# Reshaping a minibinder against a dinitrogenase iron-molybdenum cofactor protein

The binder covered a largely nonpolar stretch of β-strand and a neighboring acidic loop on its target, a dinitrogenase iron-molybdenum cofactor protein from Gammaproteobacteria. It was a 70-residue minibinder that laid two helices across this surface.

Target sequence: MSQLAEVNCVAELDVEADKLLVAFASSDGEIINQHFGSSSGFHVYSIDADSAIPLAAKSFGKELRDGNEDKLKPKLAWLNGCDLVYCGSVGGSATNELIKLGAHPVIVKGGPDIEEVVAEIQKELAGTLSPLLERIFKQKSGKDQGRFDEMADEEWDE

Starting binder: SLSPAEEEAEFKENLRRIARRGMADVRAKIAAYRAEGGTPGNLAAIAKLQRELENYDAFRRRHLGEDVQQ

Here is the predicted structure of the unmutated complex.
Amino acid sequence: MSQLAEVNCVAELDVEADKLLVAFASSDGEIINQHFGSSSGFHVYSIDADSAIPLAAKSFGKELRDGNEDKLKPKLAWLNGCDLVYCGSVGGSATNELIKLGAHPVIVKGGPDIEEVVAEIQKELAGTLSPLLERIFKQKSGKDQGRFDEMADEEWDE
Amino acid sequence: SLSPAEEEAEFKENLRRIARRGMADVRAKIAAYRAEGGTPGNLAAIAKLQRELENYDAFRRRHLGEDVQQ
């Protein structure tokens, strides 16, 4: 049988289209308090209304205090395939690149627990979907790429 | 502060804790459904939870079994 190996990016994971792939910027797998560009790790979950299961995690090691663009490229490459990326903050350049990947950055303040955020996502999935989640699932089902509503704002830091 | 090797070990230990906690929660849910009896709804719920255990096993193999050889 083939060995399971670490994936080169999230898109390599074989996941049903009705599941959300959500990345959390966290070093310990518990708290979402990392700035995207300097995050030491990401934890990716497969989430539906009834389950939330870790699929992959990636450590990027210690932050380097040099060129910022070098730090972004490996993270962006690995996160290819995510639907959502939760982080404590994110800069405008990283936001633009994530949107190009089809990933939607979500900023959360106060260092919430991953479990709390997952529960909030699951409540939406079990009830009335937000406009963002509706668009994500519409795209995943292969329907047309209907235009995105003006609910999207520019969110930037740095 | 931690060395790079110590950070990697801590990262992997965190992954073990996440998987262990998740699997324990799923097993507890399966046990609760079994105690209620074998209704079709309970059996379907158990089957879904057993698939979740398989997903936790795959996660562990992907990320925690990689340190065997260099």

The binder's Phe11, Leu15, Ile18, Tyr56 and Phe59 rested along the target's strand between Ile53 and Ser59, while its Arg17 and Arg21 formed salt bridges with target Glu30. All structures and binding outcomes here were computational predictions, and none was measured. Each round made replacements in the template, meaning the best binder so far, and was judged against it.

## Round 1: Glu52Trp and Arg61Tyr

In the model, Glu52Trp with Arg61Tyr made the binder less sticky toward the target. Glu52 had rested against target Ser51 and Ile53, while Arg61 had grazed target Leu4. The variant could not be placed reliably, and neither ring could be blamed alone.

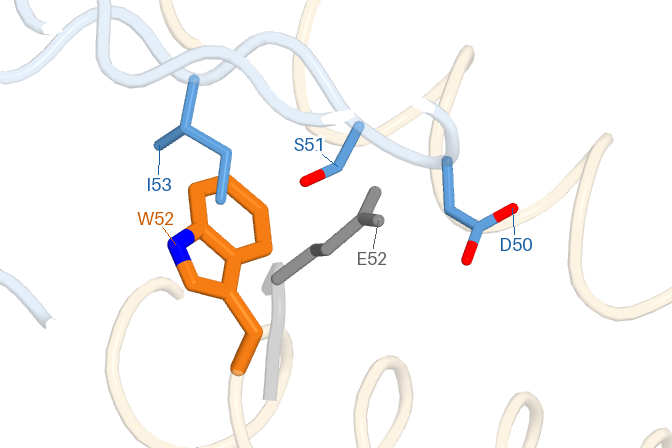
Glu52Trp near target Asp50, Ser51 and Ile53, with the old side chain gray, the new one orange and the target's residues blue. In every panel, a dashed line is a polar contact in that particular model; a bond that most other predictions lack is treated as absent in the text.

## Round 2: Asn14His

Asn14His appeared to impair predicted binding. Asn14 had lain against target Asp28, and the histidine's position was uncertain. A bulkier ring may fit poorly beside that loop.

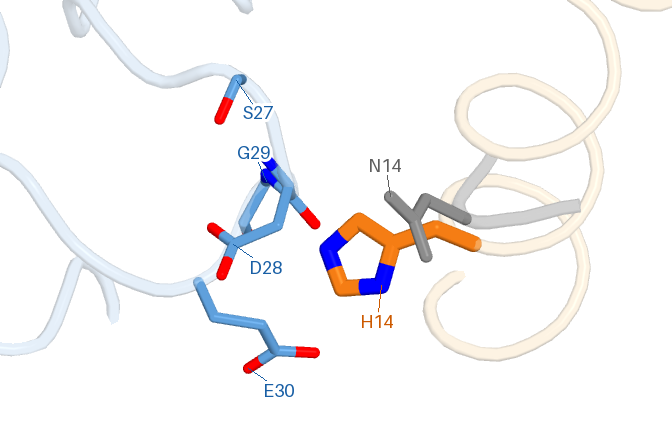
Asn14His near target Asp28 and Gly29.

## Round 3: Tyr56Ile

Tyr56Ile was predicted to weaken binding greatly. Tyr56 had covered target Ile53 and Pro54. No dependable structure emerged, but a short, branched side chain probably could not replace that broad aromatic surface, however hydrophobic it was.

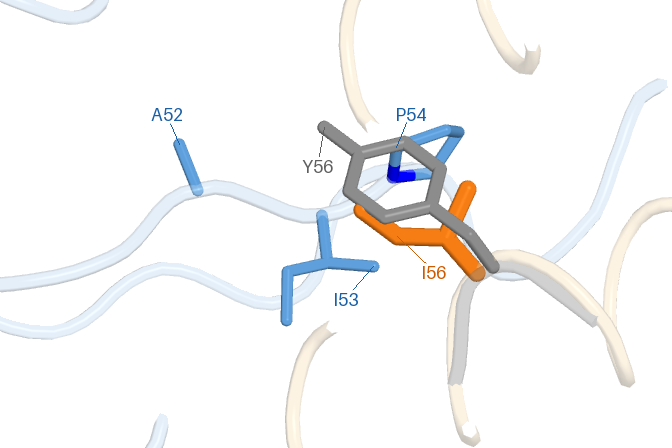
Tyr56Ile beside target Ile53 and Pro54.

## Round 4: Arg21Lys

What Arg21Lys produced was much weaker computed binding. Arg21 had paired with target Glu30, whereas the lysine's contacts were unresolved. Since the charge was preserved, arginine's reach or its forked hydrogen-bonding group may have mattered.

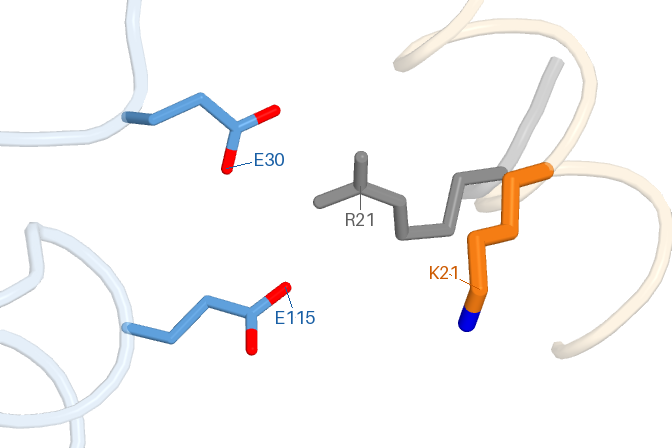
Arg21Lys with target Glu30 and Glu115.

## Round 5: Arg21Phe

Calculations indicated that Arg21Phe strongly disfavored complex formation. The variant had no clear placement, and phenylalanine cannot form a salt bridge with target Glu30. Together with the lysine result, this suggested a need for both arginine's charge and its shape. The starting binder remained the template.

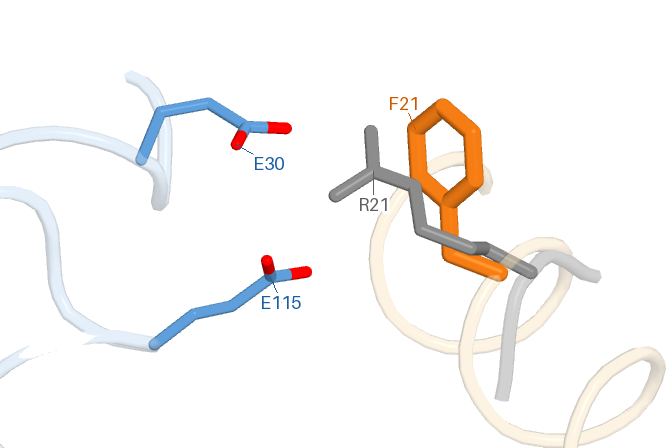
Arg21Phe with target Glu30 and Glu115.

## Round 6: Glu52Leu and Asn55Met

With Glu52Leu and Asn55Met built in, the binder was expected to be a tighter partner. Glu52 had touched target Ser51 and Ile53, and Leu52 now met target Ile53 and Leu55. Asn55 had touched target Ile53, whereas Met55 reached target Leu4, Ala5 and Leu55. Elsewhere, binder Pro4 gained contact with target Lys62, and binder Arg62 hydrogen-bonded to the backbone of target Gln3.

Nonpolar side chains plausibly suited this greasy patch better than polar ones, although neither replacement was tested alone. The pair was carried forward.

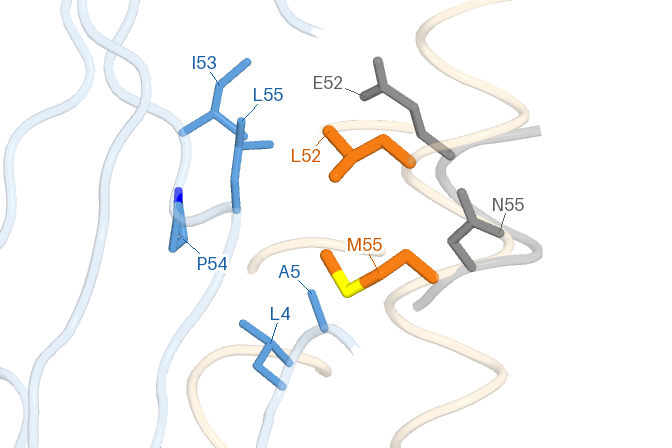
Glu52Leu and Asn55Met among target Leu4, Ala5, Ile53 and Leu55.

## Round 7: Glu8Lys

Glu8Lys rendered the modelled binder far less sticky. Glu8 had touched target Met1 and hydrogen-bonded with target Ser2 and Ser59. The lysine could not be located with confidence, but its side chain cannot accept hydrogen bonds, which may explain the loss.

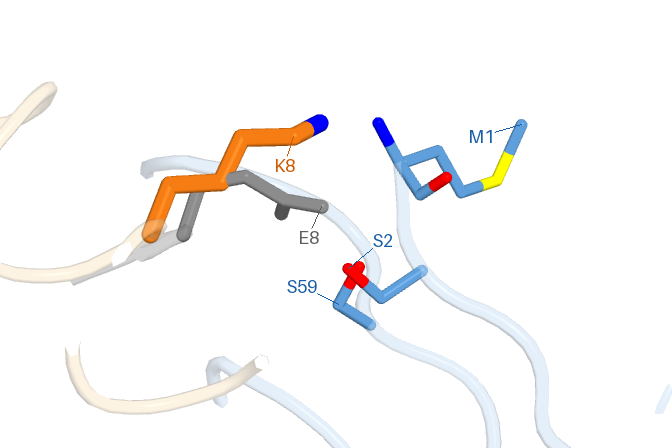
Glu8Lys near target Met1, Ser2 and Ser59.

## Round 8: Lys48Ala and Phe59Ile

Lys48Ala with Phe59Ile appeared to impair computed binding severely. In this template, Lys48 had paired with target Glu16, and Phe59 had leaned on target Gln3 and Leu4. The new arrangement was uncertain, and losing the charge, the ring or both could have been responsible.

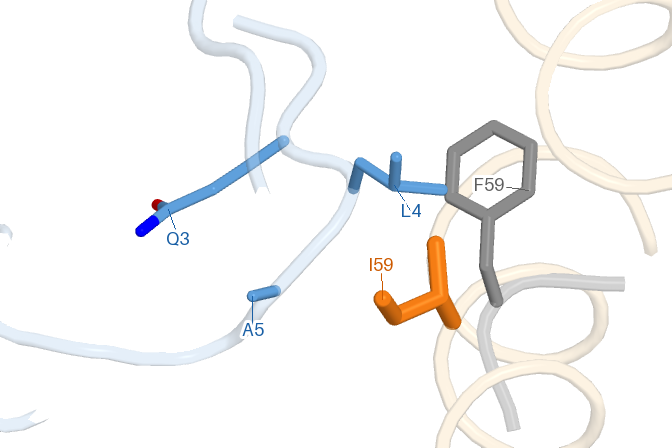
Phe59Ile beside target Gln3, Leu4 and Ala5.

## Round 9: Arg17Lys and Ile18Leu

Arg17Lys with Ile18Leu was predicted to weaken binding sharply. Arg17 had engaged both the backbone of target Asp28 and the charge of target Glu30, while Ile18 had sat against target Pro54. The variant gave no trustworthy structure. Both replacements kept the chemical class, suggesting that shape mattered at one or both positions.

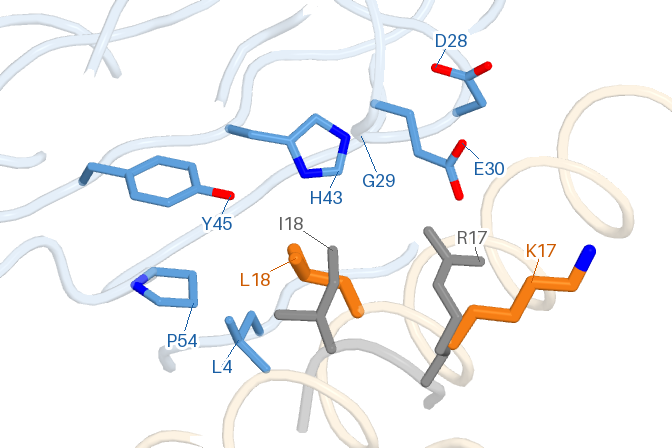
Arg17Lys and Ile18Leu near target Asp28, Glu30 and Pro54.

## Round 10: Arg51Met and Leu52Ala

Arg51Met and Leu52Ala together produced essentially unaltered predicted binding. Arg51 had formed a salt bridge with target Asp14, and Leu52 had covered target Ile53 and Leu55. The binder now sat differently, with Met51 against target Arg135, Ile136 and Gln139, and Ala52 just brushing target Ile99. The tie therefore did not show that the old contacts were dispensable. The template was kept.

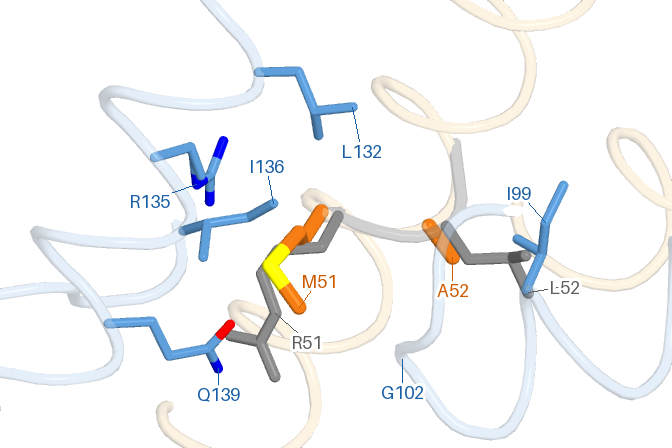
Arg51Met and Leu52Ala with target Ile99, Arg135, Ile136 and Gln139.

## Round 11: Asn14His

Calculations indicated that Asn14His, now in the round 6 template, strongly disfavored the complex. Asn14 had still adjoined target Asp28, and the histidine again had no settled position. Losses in both backgrounds suggested that the smaller amide suited this loop.

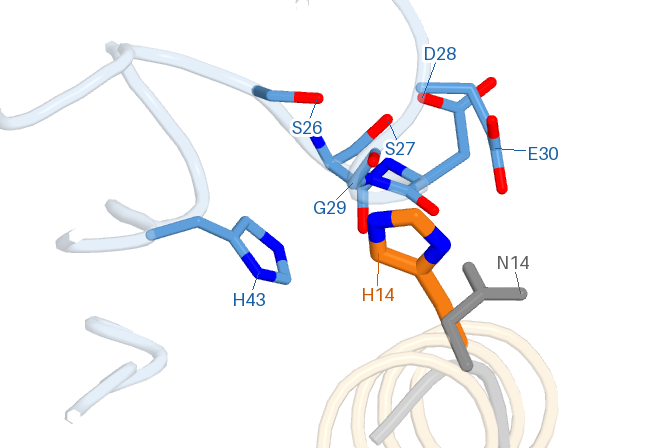
Asn14His near target Ser27, Asp28 and His43.

## Round 12: Ile18Gln and Lys48Tyr

Given Ile18Gln and Lys48Tyr, the binder was expected to be a much looser partner. Ile18 had contacted target Pro54, and Lys48 had paired with target Glu16. With the new contacts unknown, the cost of added polarity could not be separated from that of a lost charge.

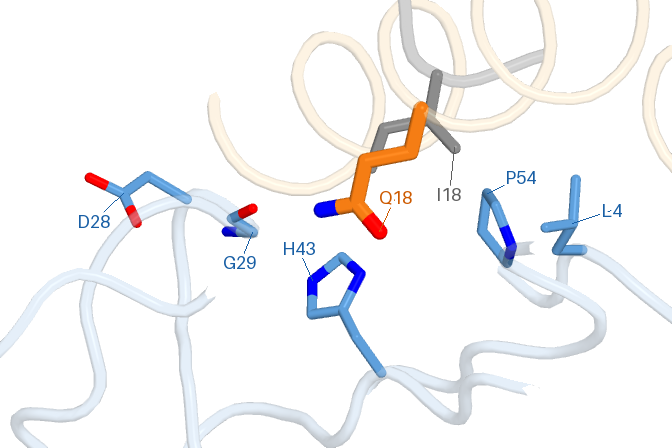
Ile18Gln near target Gly29, His43 and Pro54.

## Round 13: Ile18Val

In the model, Ile18Val left the binder far less sticky. Valine keeps isoleucine's branching but is one carbon smaller, so it may have filled the space beside target Pro54 incompletely. No reliable structure was available to confirm this.

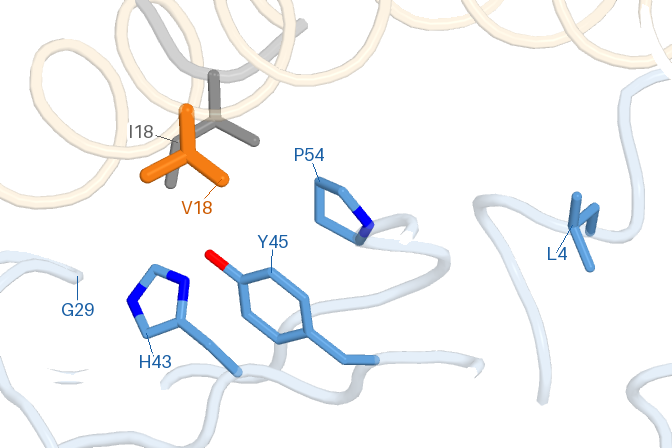
Ile18Val near target Gly29, Tyr45 and Pro54.

## Round 14: Arg62Asn

Arg62Asn appeared to impair modelled binding greatly. Arg62 had hydrogen-bonded to the backbone of target Gln3 and formed a salt bridge with target Glu6. The asparagine's placement was unclear, but a short, neutral side chain seemed unlikely to serve both roles.

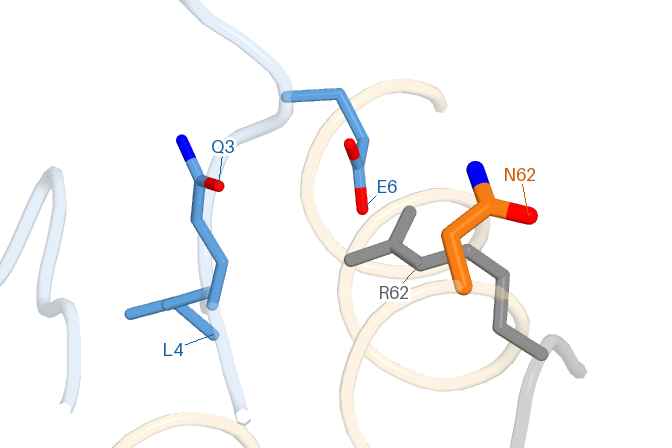
Arg62Asn with target Gln3, Leu4 and Glu6.

## Round 15: Leu15Met

Leu15Met was predicted to weaken binding substantially. Leu15 had touched target Ser2 and Ala57, and methionine kept only the latter. Binder Pro4 also parted from target Lys62, and binder Arg62 lost its hydrogen bond to target Gln3. Branched leucine may have seated the helix better than flexible methionine did.

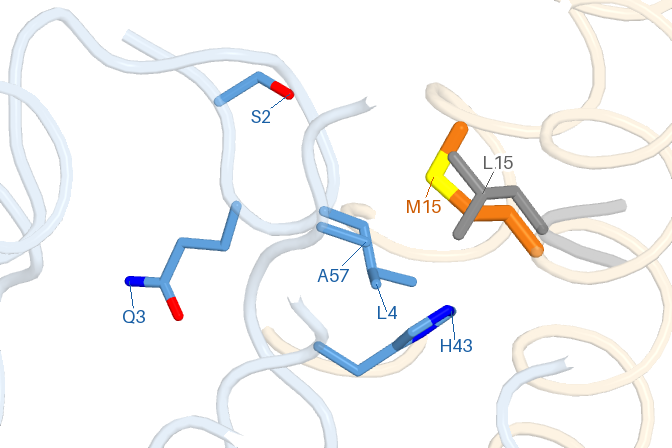
Leu15Met near target Ser2 and Ala57.

## Round 16: Gly65Pro

What Gly65Pro produced was much tighter computed binding. Gly65, in the loop after the second helix, had made no lasting contact, whereas proline rested on target Gln3. The binder shifted, and its His63 gained a hydrogen bond to the backbone of target Ala57. Its Pro4, Phe11 and Arg62 lost their links to target Lys62, His43 and Gln3, respectively.

Proline restricts the backbone, so it may have steadied the loop as well as adding contact surface. This variant succeeded the round 6 design as the template.

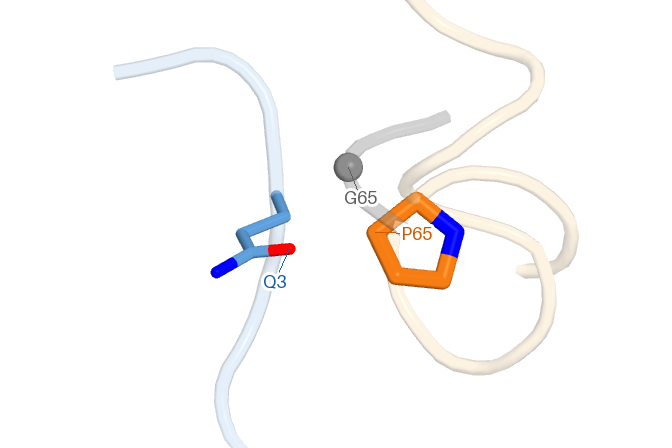
Gly65Pro beside target Gln3.

## Round 17: Asp25Arg

Calculations indicated that Asp25Arg favored complex formation. Asp25, on the first helix, had lacked a steady partner, but arginine formed a salt bridge with target Glu115. Binder Arg61 also settled against target Leu4, while binder Arg62 gained contact with target Glu6 and a hydrogen bond to the backbone of target Ala5. A long, positive side chain probably complemented the acidic surface better than a short, negative one. Arg25 joined the template.

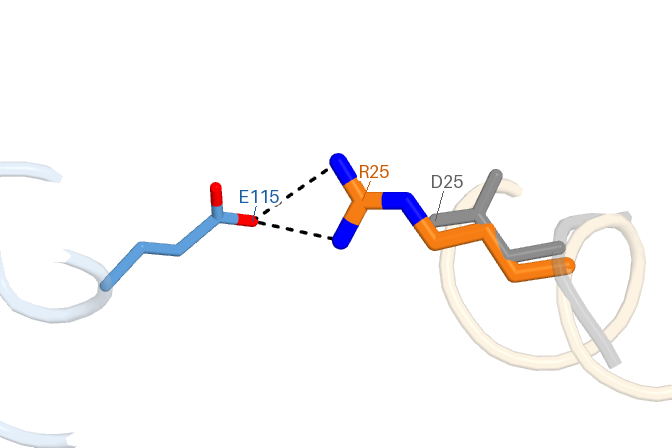
Asp25Arg beside target Glu115.

## Round 18: Ile18Gln

With Ile18Gln alone, the binder was expected to be a far looser partner. Ile18 had nestled against target Gly29 and Pro54, while glutamine instead hydrogen-bonded to target Tyr45. Binder Phe11 regained target His43, but binder Arg17, Arg61 and Arg62 lost hydrogen bonds to the target backbone at Asp28, Leu4 and Ala5. The new polar contact apparently could not repay the loss of a snug nonpolar fit.

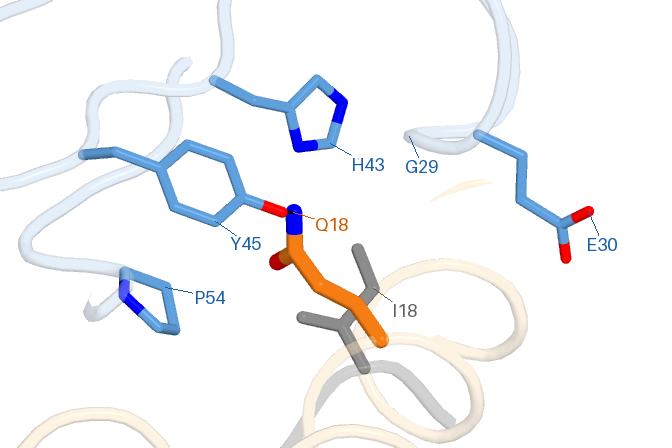
Ile18Gln among target Gly29, Tyr45 and Pro54.

## Round 19: Arg21Lys and Pro65Lys

Arg21Lys with Pro65Lys made the modelled binder much less sticky. Arg21 had bridged target Glu30 and Glu115, which lysine scarcely reached. Lys65 gave up proline's contact with target Gln3, and the backbone hydrogen bond between binder Arg61 and target Leu4 disappeared. Earlier rounds suggested that either replacement could have contributed.

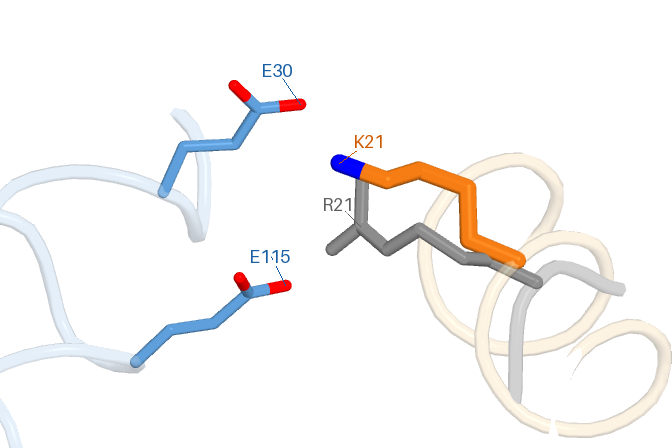
Arg21Lys with target Glu30 and Glu115.

## What this target wants from a binder

The best design was that of round 17, carrying Asp25Arg, Glu52Leu, Asn55Met and Gly65Pro. Its predicted binding was far better than the starting binder's, and its interface was modelled with confidence.

Final binder: SLSPAEEEAEFKENLRRIARRGMARVRAKIAAYRAEGGTPGNLAAIAKLQRLLEMYDAFRRRHLPEDVQQ

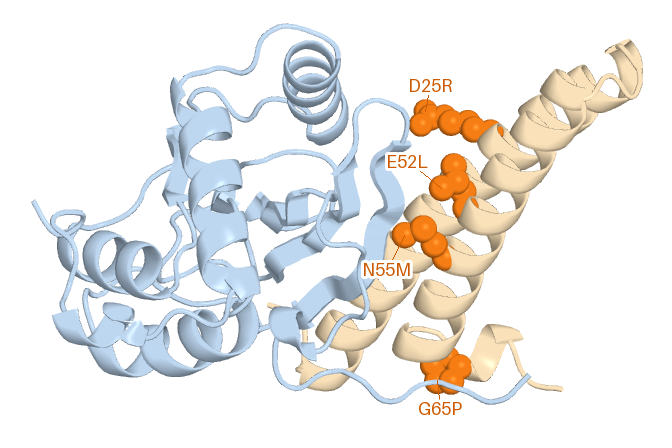
The whole final complex, with the target pale blue, the binder pale orange and the side chains that differ from the start as orange spheres.

The predictions favored close nonpolar coverage of the target's strand. The binder's Ile18 fitted against target Gly29 and Pro54, its Leu15 against target Ala57, and its aromatic Tyr56 over target Ile53 and Pro54, with binder Phe11 and Phe59 extending the patch. Binder Leu52 and Met55, favored as a pair, both ended up on target Ile53.

Around that core, the predictions favored arginines at binder positions 21 and 25, which joined Arg17 in facing target Glu30 and Glu115, and a compact Asn14 beside target Asp28. Near the target's amino terminus, they favored binder Arg62, a rigid Pro65 and, in the template where it was tested, the hydrogen-bond acceptor Glu8.

They argued against shrinking binder Ile18 or making it polar, trading away the ring of Tyr56, and assuming that lysine could stand in for Arg21 or methionine for Leu15.